# Shaping a nanobody against a STAS/SEC14 domain protein

The target is a STAS/SEC14 domain-containing protein from an unclassified Maricaulis, possibly a single domain of it: MTYTVAYQSAHRSAELTHHEKVDLQEIHESRKELARVANANSTRGALINILDSEIVAAPVDIIDNVRGLIEELKPGCRLAFVAVPEAQEVISMVVTTVAHGHGAKVMGFADLDEARSWIRGASRPA

The starting binder is a nanobody: EVQLVESGGGLVQAGGSLRLSCVASGITLENDLLAWYRQPPGNERDWVATIFRDKTWYADSVKGRFTVSRDNAKNTLYLQMNSLEPEDTATYYCWDYDHKIWGQGTLVTVSS

Backbone model:
């Protein structure tokens, strides 16, 4: 396993950090753990940090996983992705397709501090 | 009966262009999440491009060369492929995420 999930009380978030290559098995396992931690602590948001990792799963499988995650999270919980520029195309597709179908509060970011600020209630970037 | 049927594949020289079509029947494509995938000989199926409403996304290997589009009046998904390279040789499939249906595929062969 090359991921960690931690409750971050200062940010009111459950934070998942991936390392190295991230396959579909890791995505499935880590998203279950992320939902568990977020719900157990009634967090304002959940954050997926992929700044130091490469996603090797097909985009459609990522969309399915994220839709499942949103259904497991408590209503109103914000979901943030933090990714390097090279991954932003895929993240944009996931966010757009998931948010449109569910009206969910899902956003992509390139900066961890911006994502944490948004989870706490800041306005989303333009 | 719901069907997706691809066409427009063929043999083309490197540097050339092709336009693939994916015609839907039994469903309306307008609001669906639609994608093109390709399967190179002896390899797994790779994502190429996605269109959802007015937004499009591309794999790095095709960005700037391929354009995905949709004609709602013709209920047809398109893939315009320019500056083709031998590495683009594959069977190309359209995919409708919302209905979970693949087309049968159309072969594109790019010769050097």
């Amino acid at each position: 396993m090359t991921y960690t999930v931690a409750y971050q009380s200062a940010h009111r978030s459950a934070e998942l950090t991936h390392h190295e290559k991230v396959d579909l098995q890791e995505i499935h396992e880590s998203r279950k753990e992320l939902a568990r931690v977020a719900n157990a602590n009634s967090t304002r948001g959940a954050l997926i940090n992929i700044l130091d990792s490469e996603i090797v799963a097909a985009p459609v499988d990522i969309i399915d996983n994220v839709r499942g995650l949103i259904e497991e999270l408590k209503p109103g919980c914000r979901l943030a992705f933090v990714a390097v520029p090279e991954a932003q195309e895929v993240i944009s597709m996931v966010v757009t397709t998931v948010a449109h179908g569910h009206g969910a509060k899902v956003m992509g970011f390139a900066d961890l501090d911006e994502a944490r600020s948004w989870i706490r209630g800041a306005s989303r970037p333009a | 009966e719901v069907q997706l049927v691809e066409s427009g594949g063929g043999l083309v020289q490197a540097g050339g262009s092709l336009r693939l079509s994916c015609v839907a029947s039994g469903i309306t494509l307008e609001n669906d999440l639609l994608a093109w995938y390709r399967q190179p000989p002896g390899n797994e199926r790779d994502w190429v491009a996605t269109i959802f409403r007015d937004k499009t996304w591309y794999a790095d290997s095709v960005k700037g060369r391929f354009t995905v589009s949709r004609d709602n009046a013709k209920n047809t998904l398109y893939l315009q492929m320019n500056s083709l390279e031998p590495e683009d040789t594959a069977t190309y499939y359209c995919w409708d995420y919302d209905h979970k249906i693949w087309g049968q595929g159309t072969l594109v062969t790019v010769s050097s």

The site is mostly helical. Binder Tyr37, Tyr97 and Lys100 meet the target patch around Val60, Asp64 and Arg67. The binder's CDR2 loop, including Trp57, covers the target stretch from Glu89 to His100, helped by binder Leu33 and Trp47. Numbering is sequential along each chain and follows no antibody scheme.

All structures here, and all verdicts on whether binding rises, falls or holds, are computed rather than measured.

## Candidate 1

Q: What do Thr56Tyr and Trp57Lys do in the binder's CDR2?

A: Predicted affinity is much lower, and no reliable pose emerges. Thr56 only grazes target Glu89, but Trp57 lies across Glu89, Ser92, Met93 and Thr96 and hydrogen-bonds to Ser92. A slender, charged lysine probably cannot replace that broad ring.

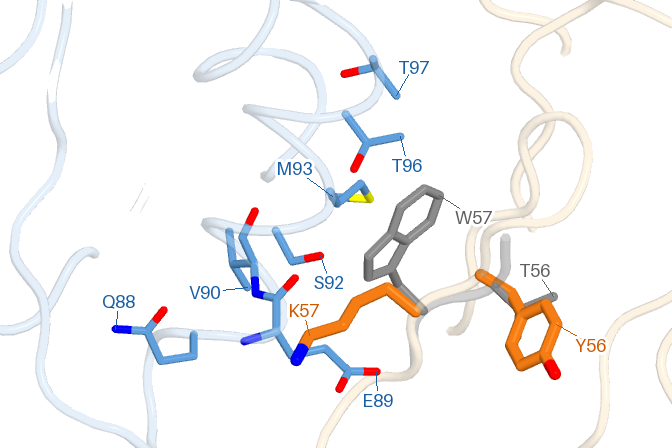
Trp57Lys and Thr56Tyr overlaid on the earlier pose near target Glu89 and Met93, with old side chains gray, new ones orange and target residues blue. Here and below, any dashes link polar atoms that lie close in one sampled model; the description keeps to bonds found in a majority of the models.

## Candidate 2

Q: How does the binder fare with Leu33Ser in CDR1 and Tyr97Ile in CDR3?

A: Its predicted affinity is far lower, and its placement uncertain. Leu33 originally rests on target Thr97, while Tyr97 packs against target Val60 and Asp64 and hydrogen-bonds to Asp64 and Arg67. Isoleucine cannot make those bonds, which may contribute.

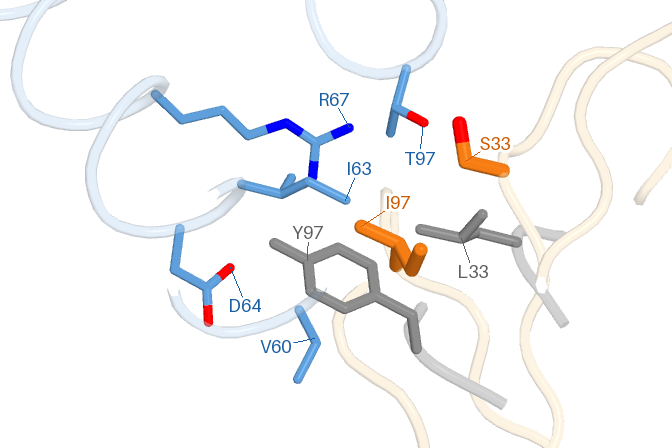
Tyr97Ile and Leu33Ser beside target Val60, Asp64, Arg67 and Thr97.

## Candidate 3

Q: What follows from Leu33Ile with Thr56Val?

A: Predicted affinity is about the same, so neither is kept. Like their predecessors, Ile33 rests on target Thr97 and Val56 grazes Glu89. Binder Arg53 loses its contact with target His100, apparently at little cost.

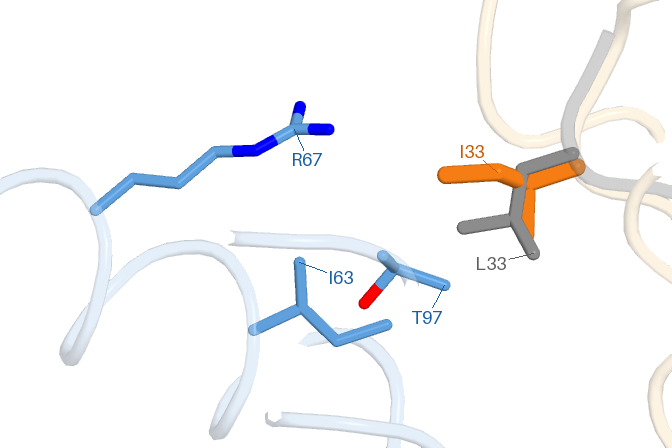
Leu33Ile near target Ile63, Arg67 and Thr97.

## Candidate 4

Q: What if Thr50Asp and Tyr58Asn in CDR2 join Trp95Val in CDR3?

A: The result is much lower predicted affinity, without a dependable pose. Beforehand, Thr50 touches target Met93, Tyr58 makes a backbone hydrogen bond to Glu89, and Trp95 brushes Val60. Burying a charge against nonpolar methionine is one plausible cost.

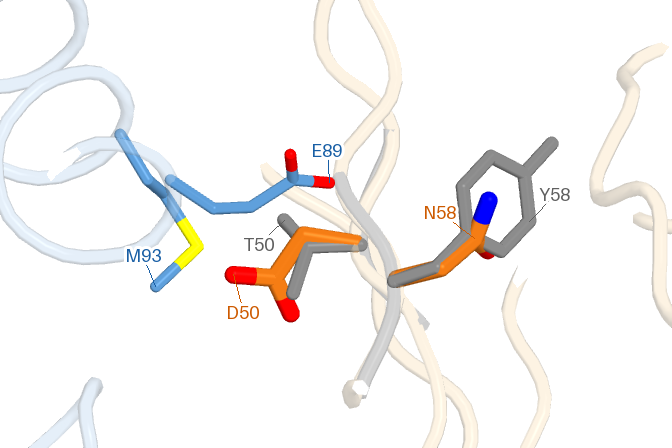
Thr50Asp and Tyr58Asn overlaid on the earlier pose by target Glu89 and Met93.

## Candidate 5

Q: How do Trp57Met, Tyr58Thr and Tyr97Ser affect the binder?

A: Predicted affinity is far lower. Three aromatic rings disappear, including those covering target Met93 and Val60, and the binder cannot be placed reliably. Thinning both patches at once may be too much.

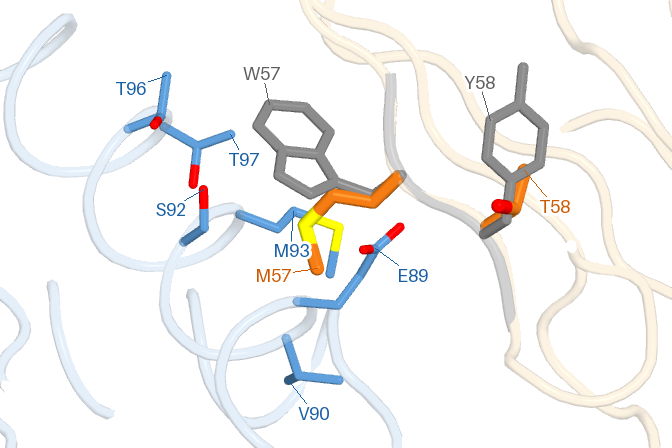
Trp57Met and Tyr58Thr overlaid on the earlier pose near target Glu89, Ser92 and Met93.

## Candidate 6

Q: Where do Thr50Asn and Thr56Ile take the design?

A: To much lower predicted affinity, with no clear pose. Since binder position 56 hardly meets the target and tolerates valine, suspicion falls on the polar amide replacing Thr50 beside target Met93, though the pair cannot prove it.

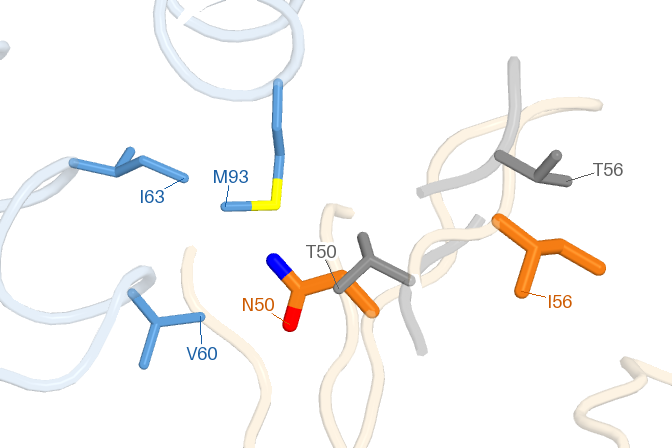
Thr50Asn and Thr56Ile with target Val60, Ile63 and Met93.

## Candidate 7

Q: What comes of Arg53Lys and Tyr58Gly, both in CDR2?

A: Predicted affinity is lower, and the new contacts are uncertain. Lysine keeps the charge of Arg53, which leans on target His100. Glycine could still make the backbone bond to target Glu89, but its flexibility may loosen the loop.

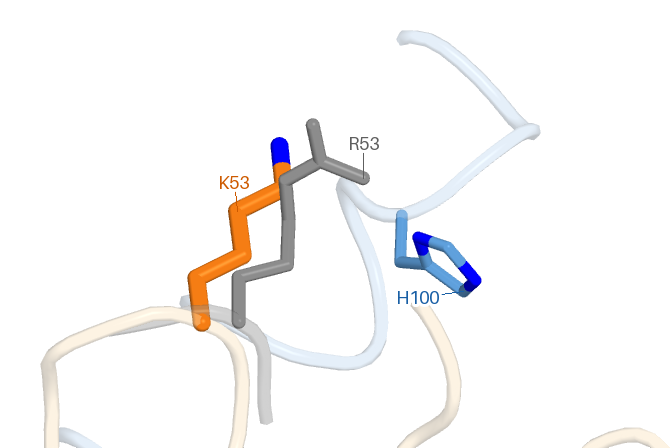
Arg53Lys beside target His100.

## Candidate 8

Q: How does Leu33Tyr combine with Tyr97Phe?

A: The pair has far lower predicted affinity and no trustworthy pose. Phenylalanine lacks the hydroxyl that Tyr97 offers target Asp64 and Arg67, and a ring replacing Leu33 may crowd target Thr97.

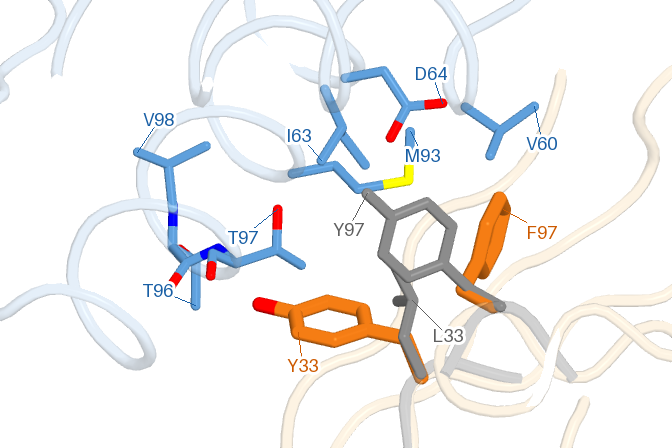
Tyr97Phe and Leu33Tyr overlaid on the earlier pose near target Val60, Asp64 and Thr97.

## Candidate 9

Q: What happens when Arg53Lys accompanies Tyr97Ser?

A: Predicted affinity comes out lower. Serine probably gives up tyrosine's packing against target Val60 and Asp64, while lysine may alter the contact with target His100. Without a reliable pose, the cause stays open.

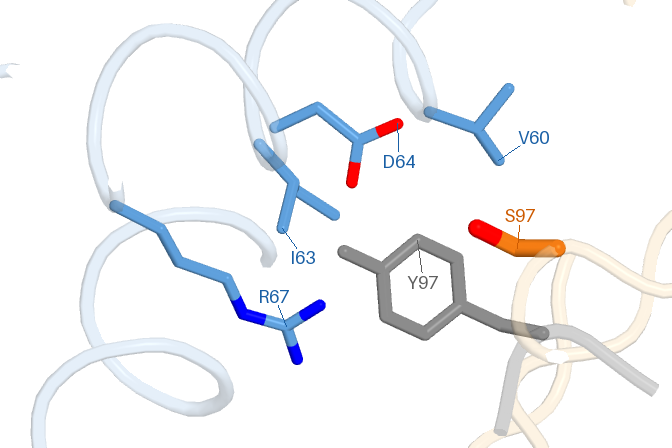
Tyr97Ser near target Val60, Asp64 and Arg67.

## Candidate 10

Q: What is the effect of Arg53Ser with Lys100Arg in CDR3?

A: Predicted affinity is essentially unchanged, and neither is adopted. Binder Arg100 preserves lysine's salt bridge to target Asp64. Ser53 makes no lasting contact, again suggesting that Arg53's touch on target His100 is dispensable.

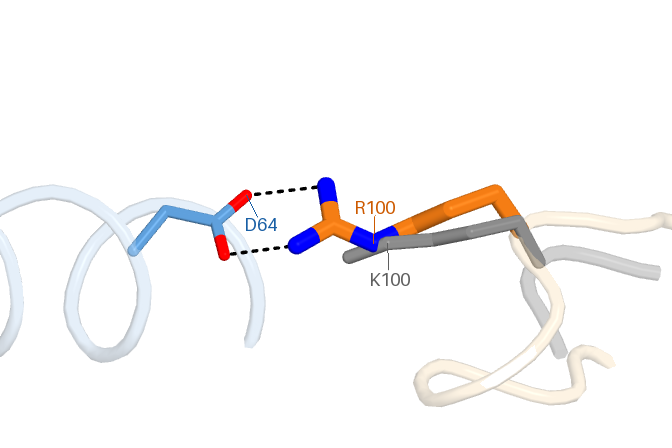
Lys100Arg beside target Asp64.

## Candidate 11

Q: And if Tyr97Ser is paired with Thr50Leu?

A: Predicted affinity holds about level, leaving the starting binder as the best design so far. Leu50 retains the contact with target Met93, and Ser97 hydrogen-bonds to Asp64 without tyrosine's packing or its bond to Arg67.

Binder Trp57 gains contact with target Thr97 but loses its Ser92 bond, while binder Leu33 and Trp47 part from Thr97 and Met93, respectively. Leucine's nonpolar match with methionine may offset these losses.

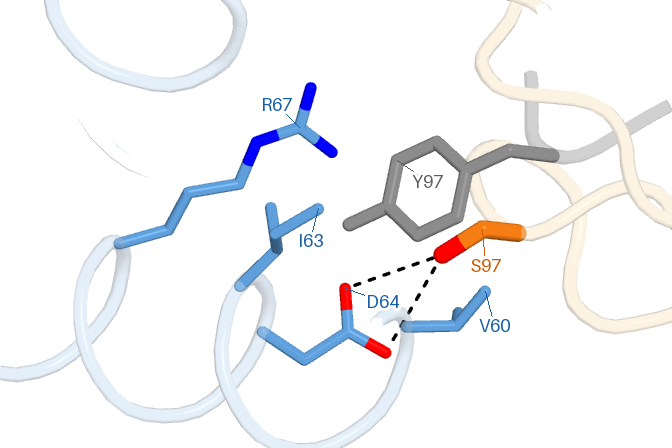
Tyr97Ser with target Val60, Ile63, Asp64 and Arg67.

## Candidate 12

Q: What do Leu33Phe, Tyr58Thr and Tyr97Lys yield together?

A: Lower predicted affinity and an unresolved pose. Lysine puts a positive charge where tyrosine bonds to target Arg67, possibly causing repulsion, and phenylalanine may be too bulky beside target Thr97. The old backbone bond to Glu89 says little about Tyr58Thr.

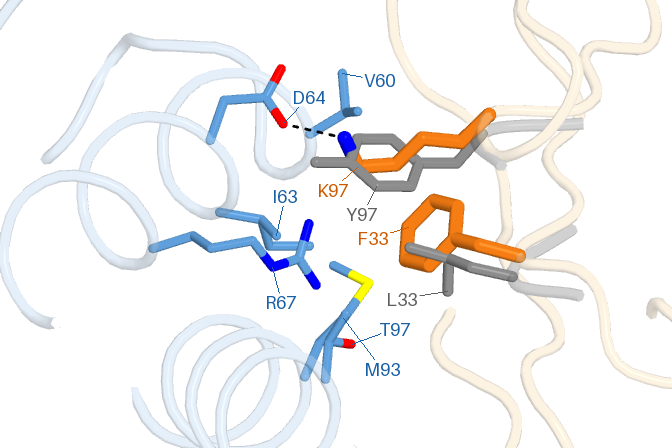
Tyr97Lys and Leu33Phe near target Asp64, Arg67 and Thr97.

## Candidate 13

Q: How does the binder respond to Phe52Leu in CDR2 plus Tyr97Asp?

A: Predicted affinity is much higher, and both substitutions enter the best design so far. Asp97 trades tyrosine's packing and hydrogen bonds for a salt bridge with target Arg67. Leu52 keeps phenylalanine's contact with target His100 but not with Thr97.

Target His100 also gains packing from binder Leu33 and a hydrogen bond from Asp98, while losing Arg53. Binder Trp47 reaches target Val90, and binder Lys100 loses its bridge to Asp64. The new charge pair plausibly drives the gain, although neither substitution is tested alone.

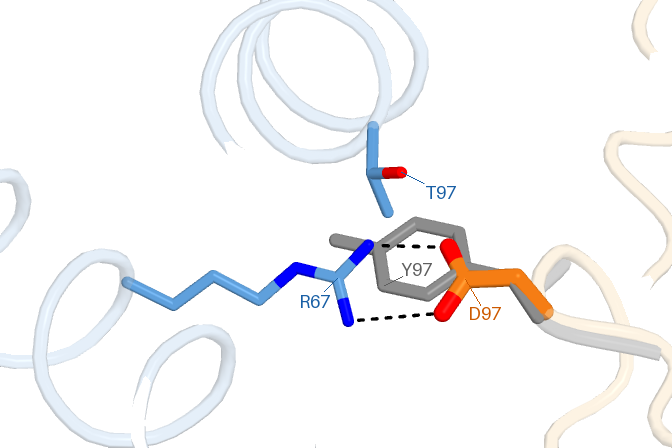
Tyr97Asp near target Arg67 and Thr97, with the old binder overlaid on the new pose.

## Candidate 14

Q: On this new background, what do Thr56Trp and Trp57His do?

A: They leave predicted affinity far lower and the pose in doubt. Histidine is smaller and more polar than Trp57, so it probably covers target Met93 and its neighbours poorly. Added bulk at position 56, which previously just brushes Glu89, could also interfere.

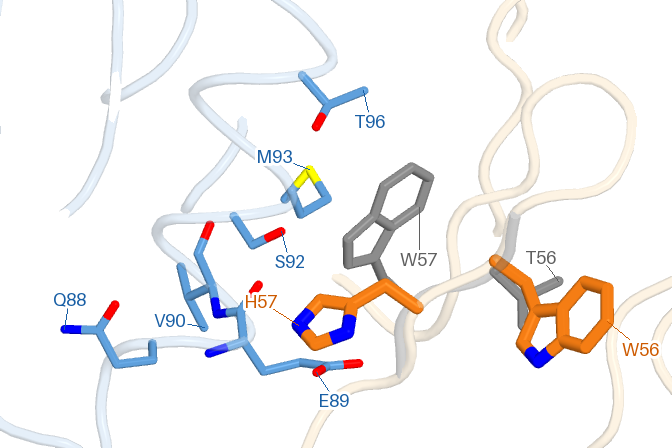
Trp57His and Thr56Trp overlaid on the earlier pose near target Glu89, Met93 and Thr96.

## Candidate 15

Q: What about Leu33Arg with Tyr58Val?

A: Predicted affinity is much lower, with no convincing placement. Leu33 now nestles against target Thr97 and His100, where a long, charged arginine may not fit. Valine might also disturb the backbone that bonds to target Glu89.

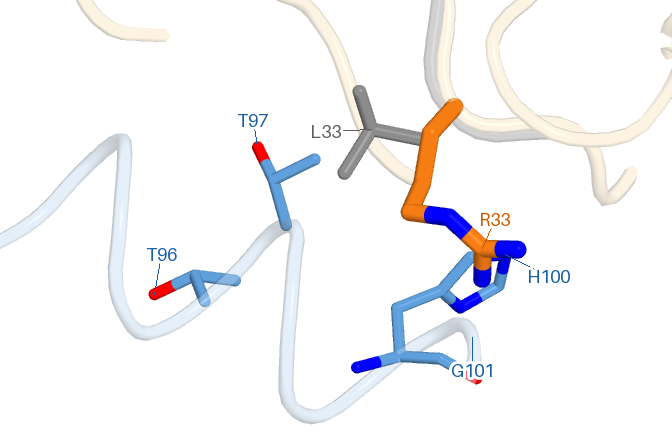
Leu33Arg overlaid on the earlier pose beside target Thr96, Thr97 and His100.

## Candidate 16

Q: How do Leu33Trp and Thr50Lys turn out?

A: This candidate's predicted affinity is far lower, and its contacts cannot be assigned. Tryptophan may overfill leucine's space by target Thr97 and His100, while lysine brings charge to threonine's place against Met93.

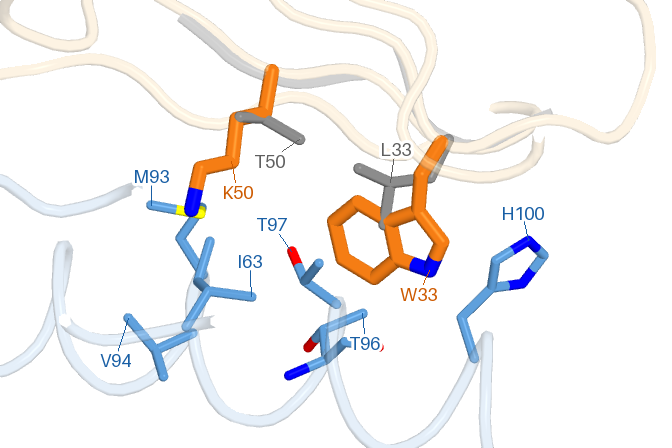
Leu33Trp and Thr50Lys overlaid on the earlier pose near target Met93, Thr97 and His100.

## Candidate 17

Q: What results from Asn31Arg in CDR1 with Trp57Tyr?

A: Predicted affinity is higher, and both are carried forward. Tyr57 covers the same target residues as tryptophan, with its hydrogen bond going to Thr96 instead of Ser92. Arg31, like asparagine, only skims target His100.

Binder Leu33 and Leu52 gain contact with target Thr96, while Trp47 leaves Val90. Closer packing around Thr96 may explain the gain.

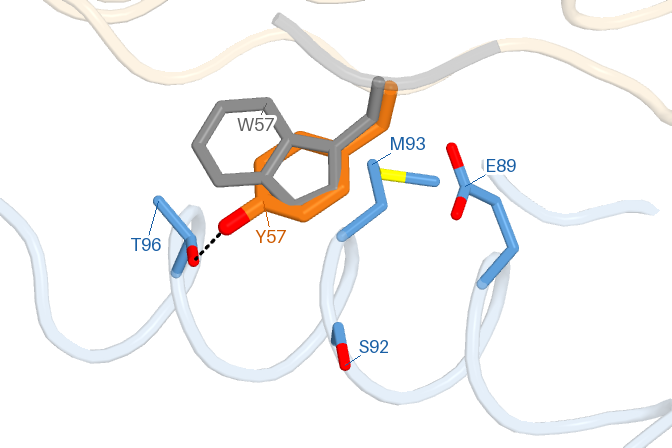
Trp57Tyr against target Glu89, Ser92, Met93 and Thr96.

## Candidate 18

Q: What happens with Leu33Ala, the reversal Tyr57Trp, and Asp98Glu in CDR3?

A: Predicted affinity is higher than for the best design so far, and all three stay. Trp57 returns the hydrogen bond to target Ser92. Ala33 gives up leucine's packing against target Thr96, Thr97 and His100, merely grazing Thr97, and Glu98 loses aspartate's hold on His100.

Meanwhile, binder Arg31 gains a backbone hydrogen bond to target His100, Tyr37 bonds to the backbone of Val60, and Trp47 regains Val90. A smaller residue 33 may let the binder settle differently, but the credit cannot be divided.

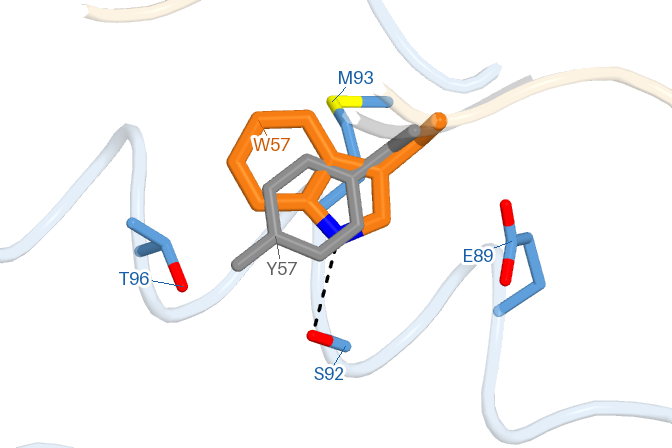
Tyr57Trp against target Glu89, Ser92, Met93 and Thr96.

## What this target wants

Candidate 18 is the best overall, with much higher predicted affinity than the start. It carries Asn31Arg, Leu33Ala, Phe52Leu, Tyr97Asp and Asp98Glu.

Its sequence is: EVQLVESGGGLVQAGGSLRLSCVASGITLERDALAWYRQPPGNERDWVATILRDKTWYADSVKGRFTVSRDNAKNTLYLQMNSLEPEDTATYYCWDDEHKIWGQGTLVTVSS

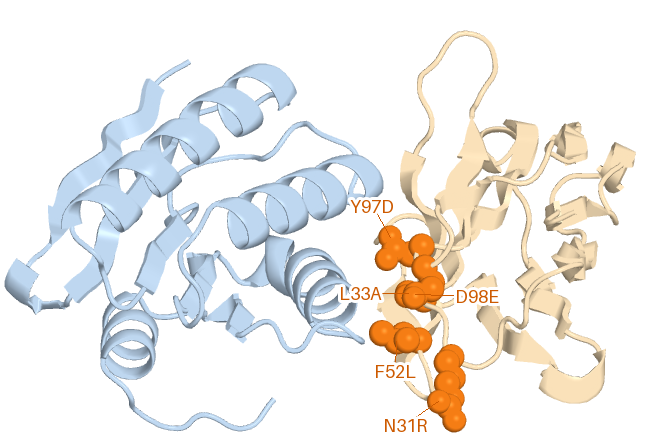
The final complex, with the target pale blue, the binder pale orange and side chains that differ from the start as orange spheres.

The predictions favor aromatic cover for the target's helices. Binder Tyr37, Trp95 and Trp102 surround target Val60, and binder Trp47 meets Pro59, Val90 and Met93, although of these binder residues only Trp95 is ever varied. At binder position 57, tryptophan or tyrosine suits the surface from target Glu89 to Thr96.

They also favor complementary charges: binder Asp97 against target Arg67, and the unchanged binder Lys63 against Glu89. Binder Lys100 ends up near the like-charged Arg67, so the match may be imperfect. Around target His100, the preferred combination has leucine at binder position 52 and a backbone hydrogen bond from position 31. Position 33 does best with an aliphatic side chain, and position 50 accepts threonine or leucine against target Met93.

The predictions disfavor rings, arginine or serine at binder position 33, charged residues or asparagine at 50, lysine, methionine or histidine at 57, replacements for Tyr58, and isoleucine, phenylalanine or lysine at 97. Because every candidate combines substitutions, each of these preferences is an inference from the pattern of computed outcomes.